Student: The site has a single tryptophan, on a strand near two acidic loop residues. Whose is it?

Tutor: It belongs to the target, a Streptomyces cold shock domain-containing protein. All structures and outcomes here are model predictions, plausible but untested.

Student: Here is the target: MPRGTVKWFGPDEGYGVIVRNGGEPDAIVYFSAIQMCCRARGLMTGDKVSFDVMADSEGVRAENVRRTEPGCWASRVDDPP

And the starting antibody Fv: VH: QVQLLESGAELARPGASVKLSCKASGYTFEHYSMQWVRQRPGQGLEWIGAINAEFNIRRYSQKFKGKATLTADTSSSTASMQLSSLASEDSAVYYCARLGRRSGYWGQGTSVTVSS VL: DIQMTQSPSSLSASLGGKVTITCKANQDIENFLAWYQHKPGKGPRLLIYYASTLQSGISSRFSGSGSGRDYSFSISNLEPEDAATYYCLQLLSISYTFGGGTKLEIK

Predicted complex (target, then binder):
Amino acid sequence: MPRGTVKWFGPDEGYGVIVRNGGEPDAIVYFSAIQMCCRARGLMTGDKVSFDVMADSEGVRAENVRRTEPGCWASRVDDPP
Amino acid sequence: QVQLLESGAELARPGASVKLSCKASGYTFEHYSMQWVRQRPGQGLEWIGAINAEFNIRRYSQKFKGKATLTADTSSSTASMQLSSLASEDSAVYYCARLGRRSGYWGQGTSVTVSS
Amino acid sequence: DIQMTQSPSSLSASLGGKVTITCKANQDIENFLAWYQHKPGKGPRLLIYYASTLQSGISSRFSGSGSGRDYSFSISNLEPEDAATYYCLQLLSISYTFGGGTKLEIK
């Protein structure tokens, strides 16, 4: 399963960018593609994630995205109140 | 404080192109997408598209694909929109805006008038 | 593209009264919906975000509710300065959509 690190996620914008392991091109992640268990706390810069890769005319995107470090339900130090 | 300062009014002939600019200040420009919105006389607000300058991410409303081209320059904190093949129906006020799920900051609007 | 249907397109109401405006999306937008006020010669002003959360500095006479595809916006105790055009905006993902707008007149 493809893995990567969140480079940026704009909670105000509702999407982000994942740097894929192994030097593959970056993938865009839409809020709707994040697994429901992860949506409550969102994604943040530095999150380790696993996902499926999809490609289309708009580029490379991630689907079924979930945090693996920390896991979806785990609290982060910088979680919003 | 967040400020979005748009370029001045434009008068153009049918078939021409214009480039509108929006200078941002009071926040880290590349951390947010910039939105563009149109309002034709007597009509409602229409979302045109958005650009994230740091990652070269652009999205357009279906209606404006081929009409609008969004660019941005992080060194000058400036977003730009080029409107091509202008027609009278492109006469409108054009806003740049930083629109998000919890925030909304708008420029003052730029008037574009297309007349023969 | 997500479609937003805003109703009514215009309405008139008396000072001190209450009005309600609705927006319906053609898919679940998960409460990612904002309400804006727009007056001639000014930029639009954010009133409510996440369907029901009042923006800082905005009067509690404004309120929002709804979920899924169906959303409502209300103004109570109408004042003359409430005359404006009001818009919903869906912000589910990267592509946004405004509702058609509601022009409010105060008699």

Tutor: Numbering is sequential along each chain. Residues marked VH or VL are the antibody's; the rest are the target's.

Student: What about VH glutamate 54 to glutamine, VH arginine 101 to phenylalanine and VL isoleucine 94 to phenylalanine?

Tutor: This mutant ranks far lower. Originally, VH Arg101 in CDR-H3 hydrogen-bonds to Asp12, and VL Ile94 in CDR-L3 rests against Tyr15 and Tyr30. No reliable pose emerges to explain the drop.

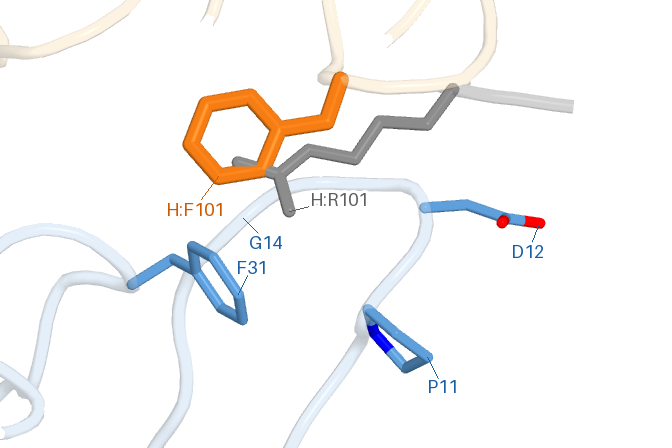
VH arginine 101 to phenylalanine near Asp12 and Phe31, with the old side chain gray, the new orange and the target blue. Each close-up shows one of several predicted models, with close polar atoms joined by dashes; the text follows the consensus of the predictions, so the two can differ.

Student: VL glutamate 30 to glutamine and VL phenylalanine 32 to tyrosine?

Tutor: They are expected to hurt. These CDR-L1 residues pair with Arg39 and touch Phe31, respectively. Glutamine cannot form a salt bridge, though the new pose is uncertain.

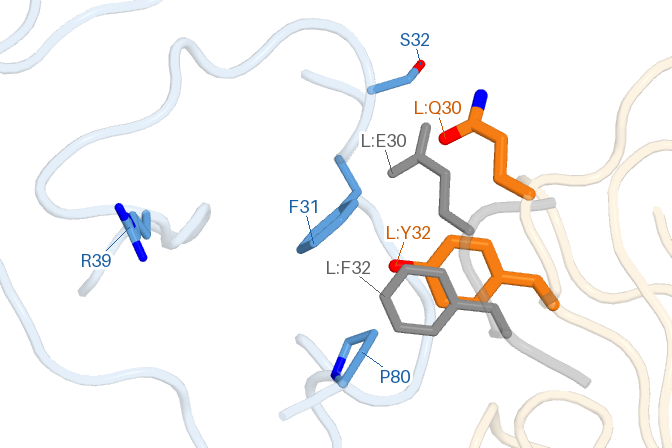
VL glutamate 30 to glutamine and phenylalanine 32 to tyrosine, near Arg39 and Phe31.

Student: VH phenylalanine 55 to valine and VL tyrosine 96 to arginine?

Tutor: The pair ranks higher and becomes the template, our running best. The pose shifts, and the smaller CDR-H2 side chain trades Lys7, Trp8 and Val17 for Tyr15 and Ile28. VL Arg96 only grazes Asp12 and Glu13, but its charge may suit them.

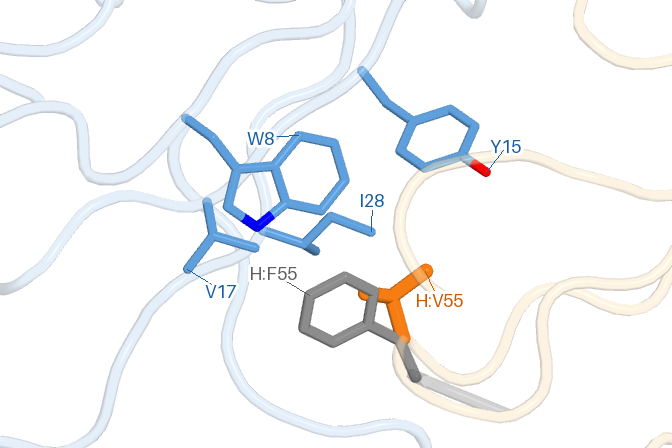
VH phenylalanine 55 to valine, overlaid near Trp8, Tyr15, Val17 and Ile28.

Student: VH asparagine 52 to lysine, VH serine 103 to isoleucine, VL threonine 53 to tyrosine and VL leucine 92 to glutamine?

Tutor: The rank is about level, so the template stays. Both VH residues swap hydrogen bonds, to Tyr15 and Asp12, for packing on Trp8 and Asp12. The VL pair hardly engages.

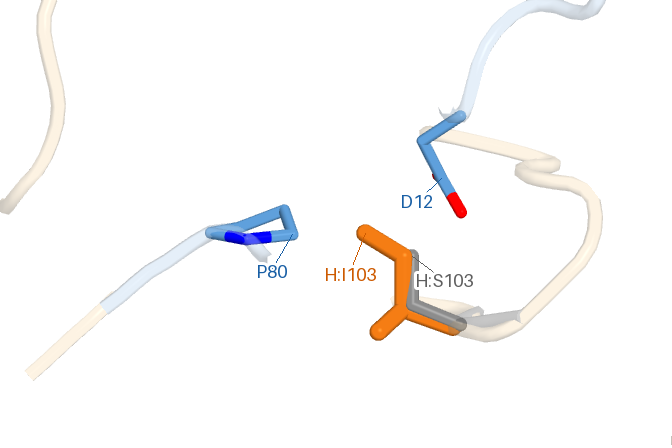
VH serine 103 to isoleucine, overlaid near Asp12.

Student: VH histidine 31 to serine, VH serine 33 to aspartate, VH valine 55 to tyrosine and VL isoleucine 94 to phenylalanine?

Tutor: That ranks lower. In CDR-H1, VH Ser31 loosens the contact with Trp8, and VH Asp33 puts negative charge beside Glu13. Both new aromatics lose Tyr15.

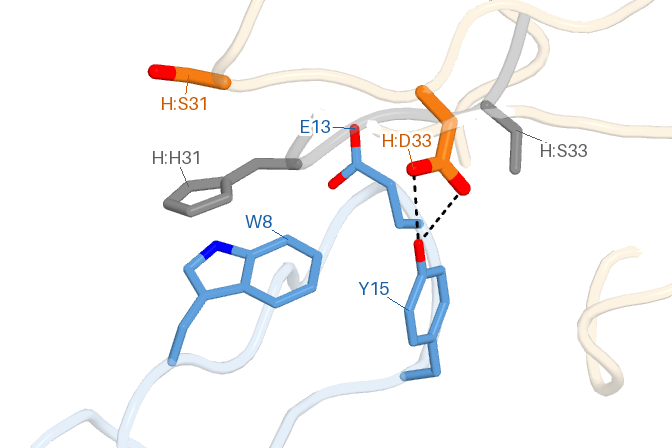
VH serine 33 to aspartate and histidine 31 to serine, near Trp8, Glu13 and Tyr15.

Student: VH tyrosine 32 to threonine, VL phenylalanine 32 to tryptophan and VL serine 52 to leucine?

Tutor: These are expected to hurt. The first two still meet Glu13 and Phe31, and the third stays clear of the target. VH Ile57 loses Ile28, but the cause is unclear.

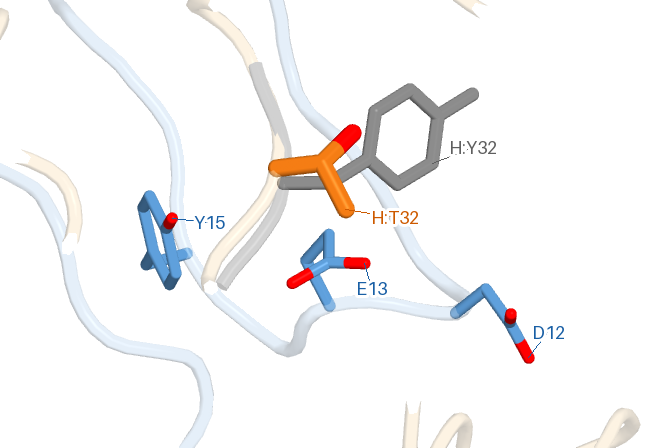
VH tyrosine 32 to threonine, near Glu13.

Student: VH glycine 100 to alanine and VL leucine 92 to valine?

Tutor: The rank falls steeply. VH Ala100 presses on Asp12, which glycine only brushes, and CDR-H2 loses contacts with Ile28, Tyr30 and Glu58. With VL position 92 off the target, I suspect crowding in CDR-H3.

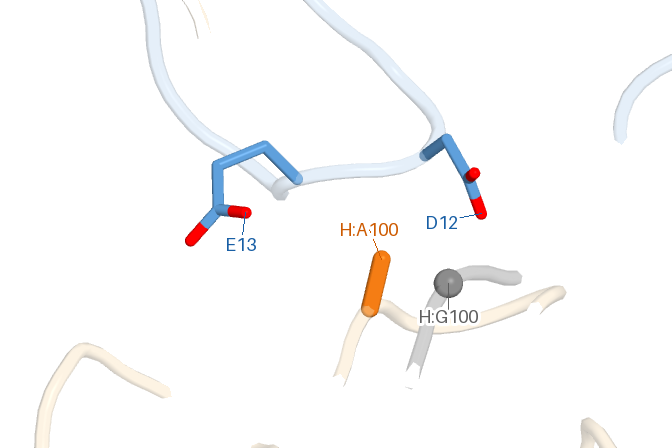
VH glycine 100 to alanine, near Asp12 and Glu13.

Student: VH histidine 31 to phenylalanine, VH tyrosine 32 to histidine, VH serine 103 to alanine and VL phenylalanine 32 to leucine?

Tutor: Much lower than the template. The originals contact Trp8, Glu13, Asp12 and Phe31, respectively. Alanine lacks the hydroxyl that bonds to Asp12, but no dependable pose settles the cause.

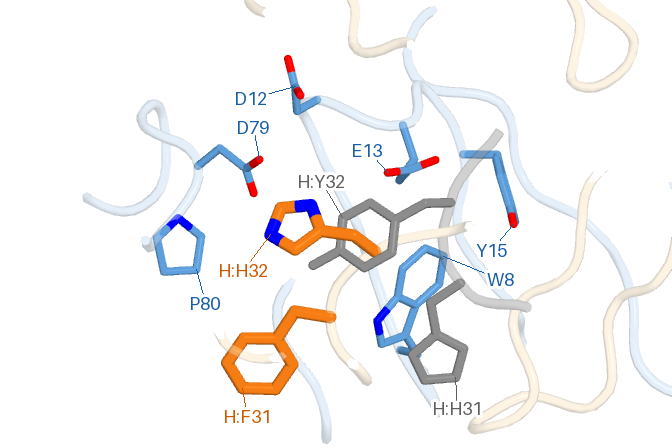
VH tyrosine 32 to histidine and histidine 31 to phenylalanine, near Trp8 and Glu13.

Student: VH arginine 101 to tryptophan, VL glutamate 30 to glutamine and VL isoleucine 94 to tyrosine?

Tutor: Expect these to hurt badly. They add large rings by Asp12 and Tyr30 and remove the charge now paired with Arg41. The resulting pose is unresolved.

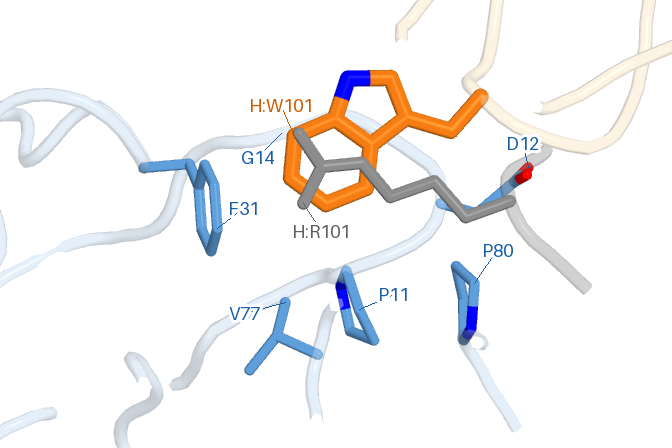
VH arginine 101 to tryptophan, near Asp12 and Phe31.

Student: VH histidine 31 to aspartate, VH tyrosine 32 to histidine and VH serine 33 to aspartate?

Tutor: Together they are expected to help, giving a new template. In a shifted pose, VH Asp31 replaces packing on Trp8 with a backbone hydrogen bond, and VH His32 adds a bond to Glu13. VH Asp33 packs against Glu13 and Tyr15, perhaps offsetting its repulsive charge.

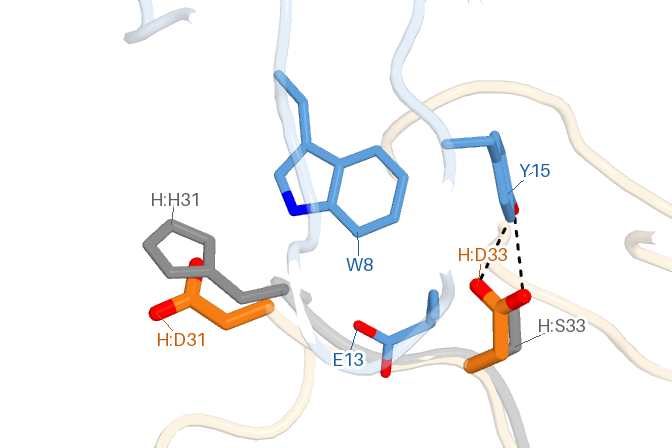
VH serine 33 to aspartate and histidine 31 to aspartate, overlaid near Trp8, Glu13 and Tyr15.

Student: VH arginine 59 to glutamate, VH glycine 100 to tyrosine and VH arginine 102 to tyrosine?

Tutor: This ranks far lower, with no trustworthy pose. Reversing the charge that pairs with Glu58 could cause repulsion, and tyrosine may crowd the backbone's approach to Asp12.

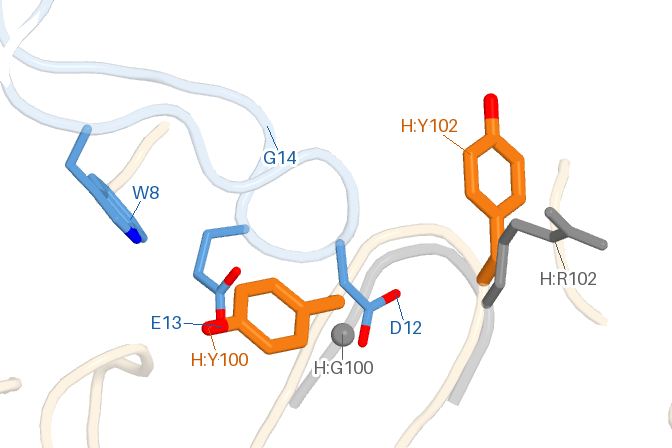
VH glycine 100 and arginine 102 to tyrosine, laid on the template's pose near Asp12 and Glu13.

Student: VH aspartate 31 to glycine, VH arginine 101 to phenylalanine and VL isoleucine 94 to phenylalanine?

Tutor: They are expected to hurt considerably. VH Gly31 loses the Trp8 bond, but both phenylalanines keep their predecessors' partners, so contacts explain little.

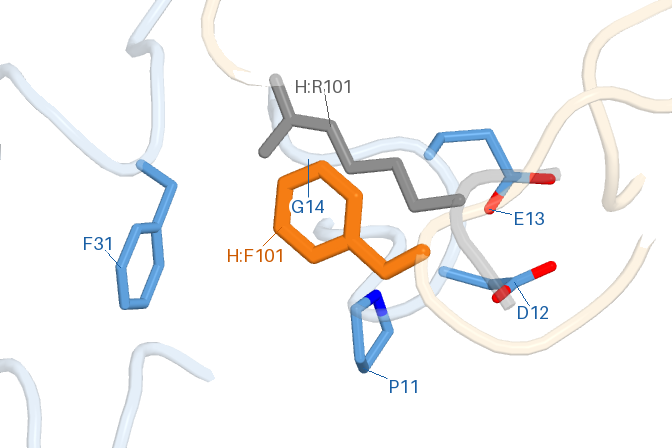
VH arginine 101 to phenylalanine, near Asp12 and Gly14.

Student: VH glutamate 54 to glutamine, VH arginine 101 to phenylalanine, VL phenylalanine 32 to leucine and VL serine 93 to valine?

Tutor: This ranks higher and becomes the template. VH Gln54 and VL Val93, previously marginal positions, pack against Trp8 and Tyr30. VH Phe101 keeps the backbone bonds to Asp12 and adds Phe31, which VL Leu32 skims. Better coverage of these rings may be the shared benefit.

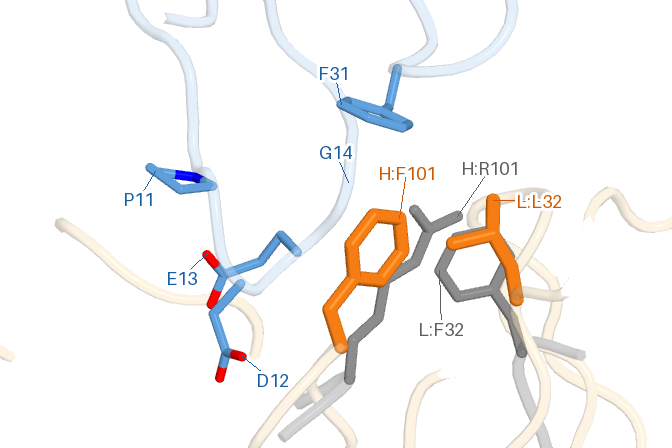
VH arginine 101 to phenylalanine and VL phenylalanine 32 to leucine, near Asp12 and Phe31.

Student: VH aspartate 31 to lysine, VH valine 55 to glutamate, VL leucine 32 to phenylalanine and VL leucine 92 to phenylalanine?

Tutor: Far lower, and the pose is undetermined. VH Val55 lies against Trp8 and Val17, a greasy patch where charge may fit poorly. The other three originals make only glancing contact.

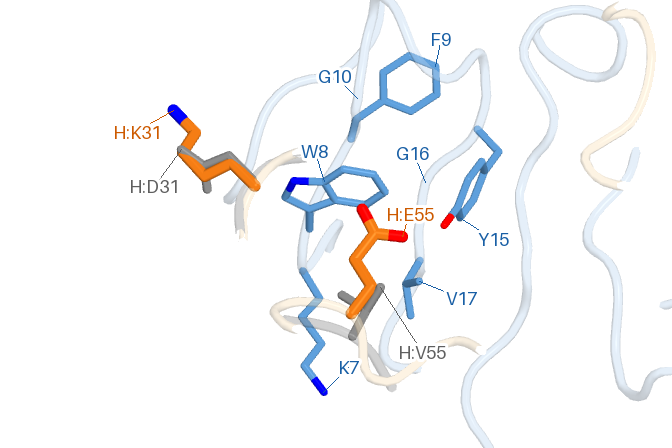
VH valine 55 to glutamate and aspartate 31 to lysine, laid on the template's pose near Trp8 and Val17.

Student: VH aspartate 31 to glycine, VH arginine 102 to glutamine and VL glutamate 30 to aspartate?

Tutor: Little change is expected, and the template stands. VH position 31 stays peripheral, VH Gln102 still binds Asp12 through backbone, and the shorter acid still reaches Arg39.

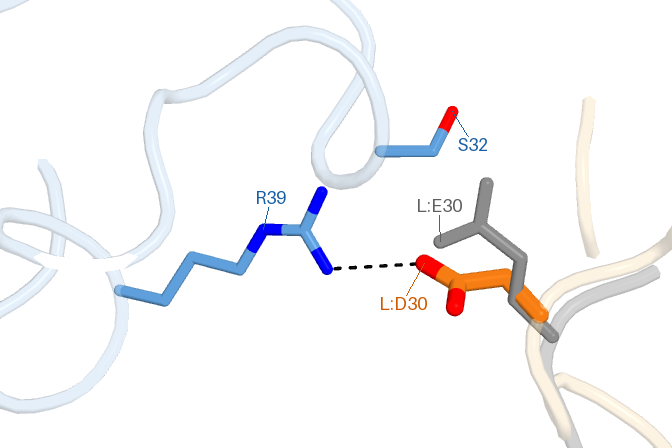
VL glutamate 30 to aspartate, near Ser32 and Arg39.

Student: VH valine 55 to tyrosine, VH phenylalanine 101 to arginine and VL valine 93 to glycine?

Tutor: The mutant ranks much lower. VH Tyr55 adds Lys7, but VH Arg101 loses Gly14 and VL Gly93 has no side chain for Tyr30. VH Arg59 also releases Glu58.

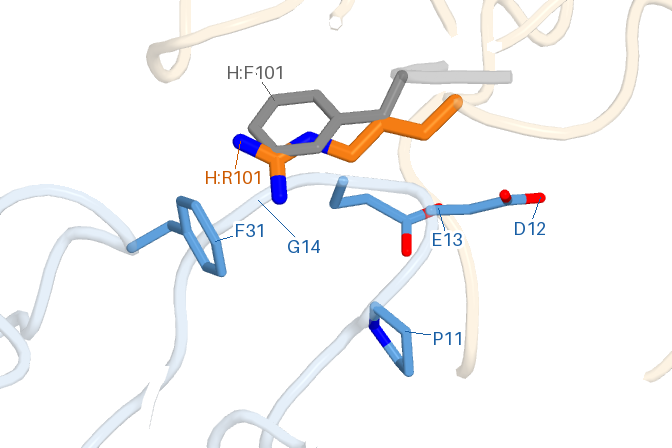
VH phenylalanine 101 to arginine, near Asp12, Gly14 and Phe31.

Student: VH asparagine 52 to aspartate and VH arginine 98 to serine?

Tutor: These are expected to hurt. VH Asp52 keeps Trp8 and gains a bond to Tyr15, so the likelier cost is VH Arg98's lost salt bridge with Asp12.

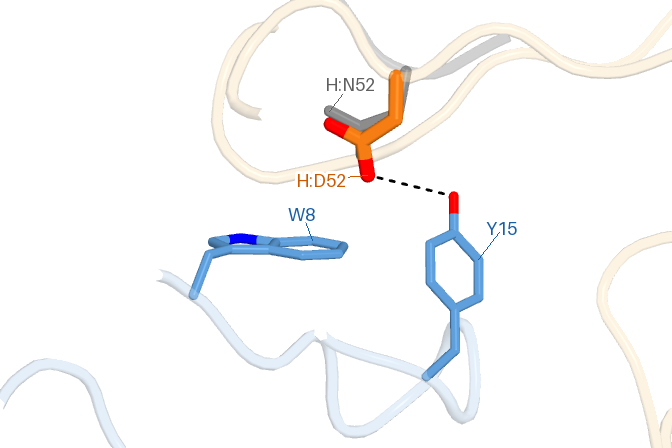
VH asparagine 52 to aspartate, near Trp8 and Tyr15.

Student: Which design is best overall?

Tutor: The current template, which ranks far above the start and has a confidently predicted interface: VH: QVQLLESGAELARPGASVKLSCKASGYTFEDHDMQWVRQRPGQGLEWIGAINAQVNIRRYSQKFKGKATLTADTSSSTASMQLSSLASEDSAVYYCARLGFRSGYWGQGTSVTVSS VL: DIQMTQSPSSLSASLGGKVTITCKANQDIENLLAWYQHKPGKGPRLLIYYASTLQSGISSRFSGSGSGRDYSFSISNLEPEDAATYYCLQLLVISRTFGGGTKLEIK

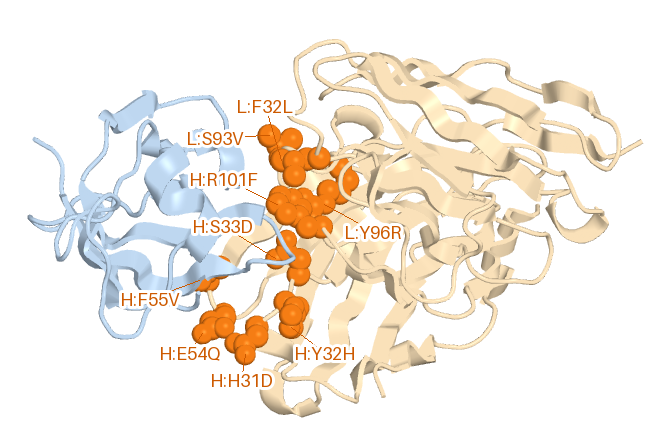
The final complex, target pale blue and antibody pale orange, with changed side chains as orange spheres.

Student: What does this target want?

Tutor: The predictions favor surrounding Asp12 with the backbone of VH positions 101 and 102, plus VH Ser103 and VH Arg98. Glu13 takes hydrogen bonds from VH His32 and VH Asp33's backbone, while Glu58 and Arg39 pair with VH Arg59 and an acid at VL position 30.

For the aromatic surface, they favor VH Gln54 and VH Val55 on Trp8, VH Phe101 on Phe31, and branched hydrophobics on Tyr15 and Tyr30: VH Ile57, VL Val93 and VL Ile94.

Avoid enlarging VH Gly100, aromatics at VL position 94, and rings or an acid at VH position 55. Since mutations always come in groups here, each preference remains an inference.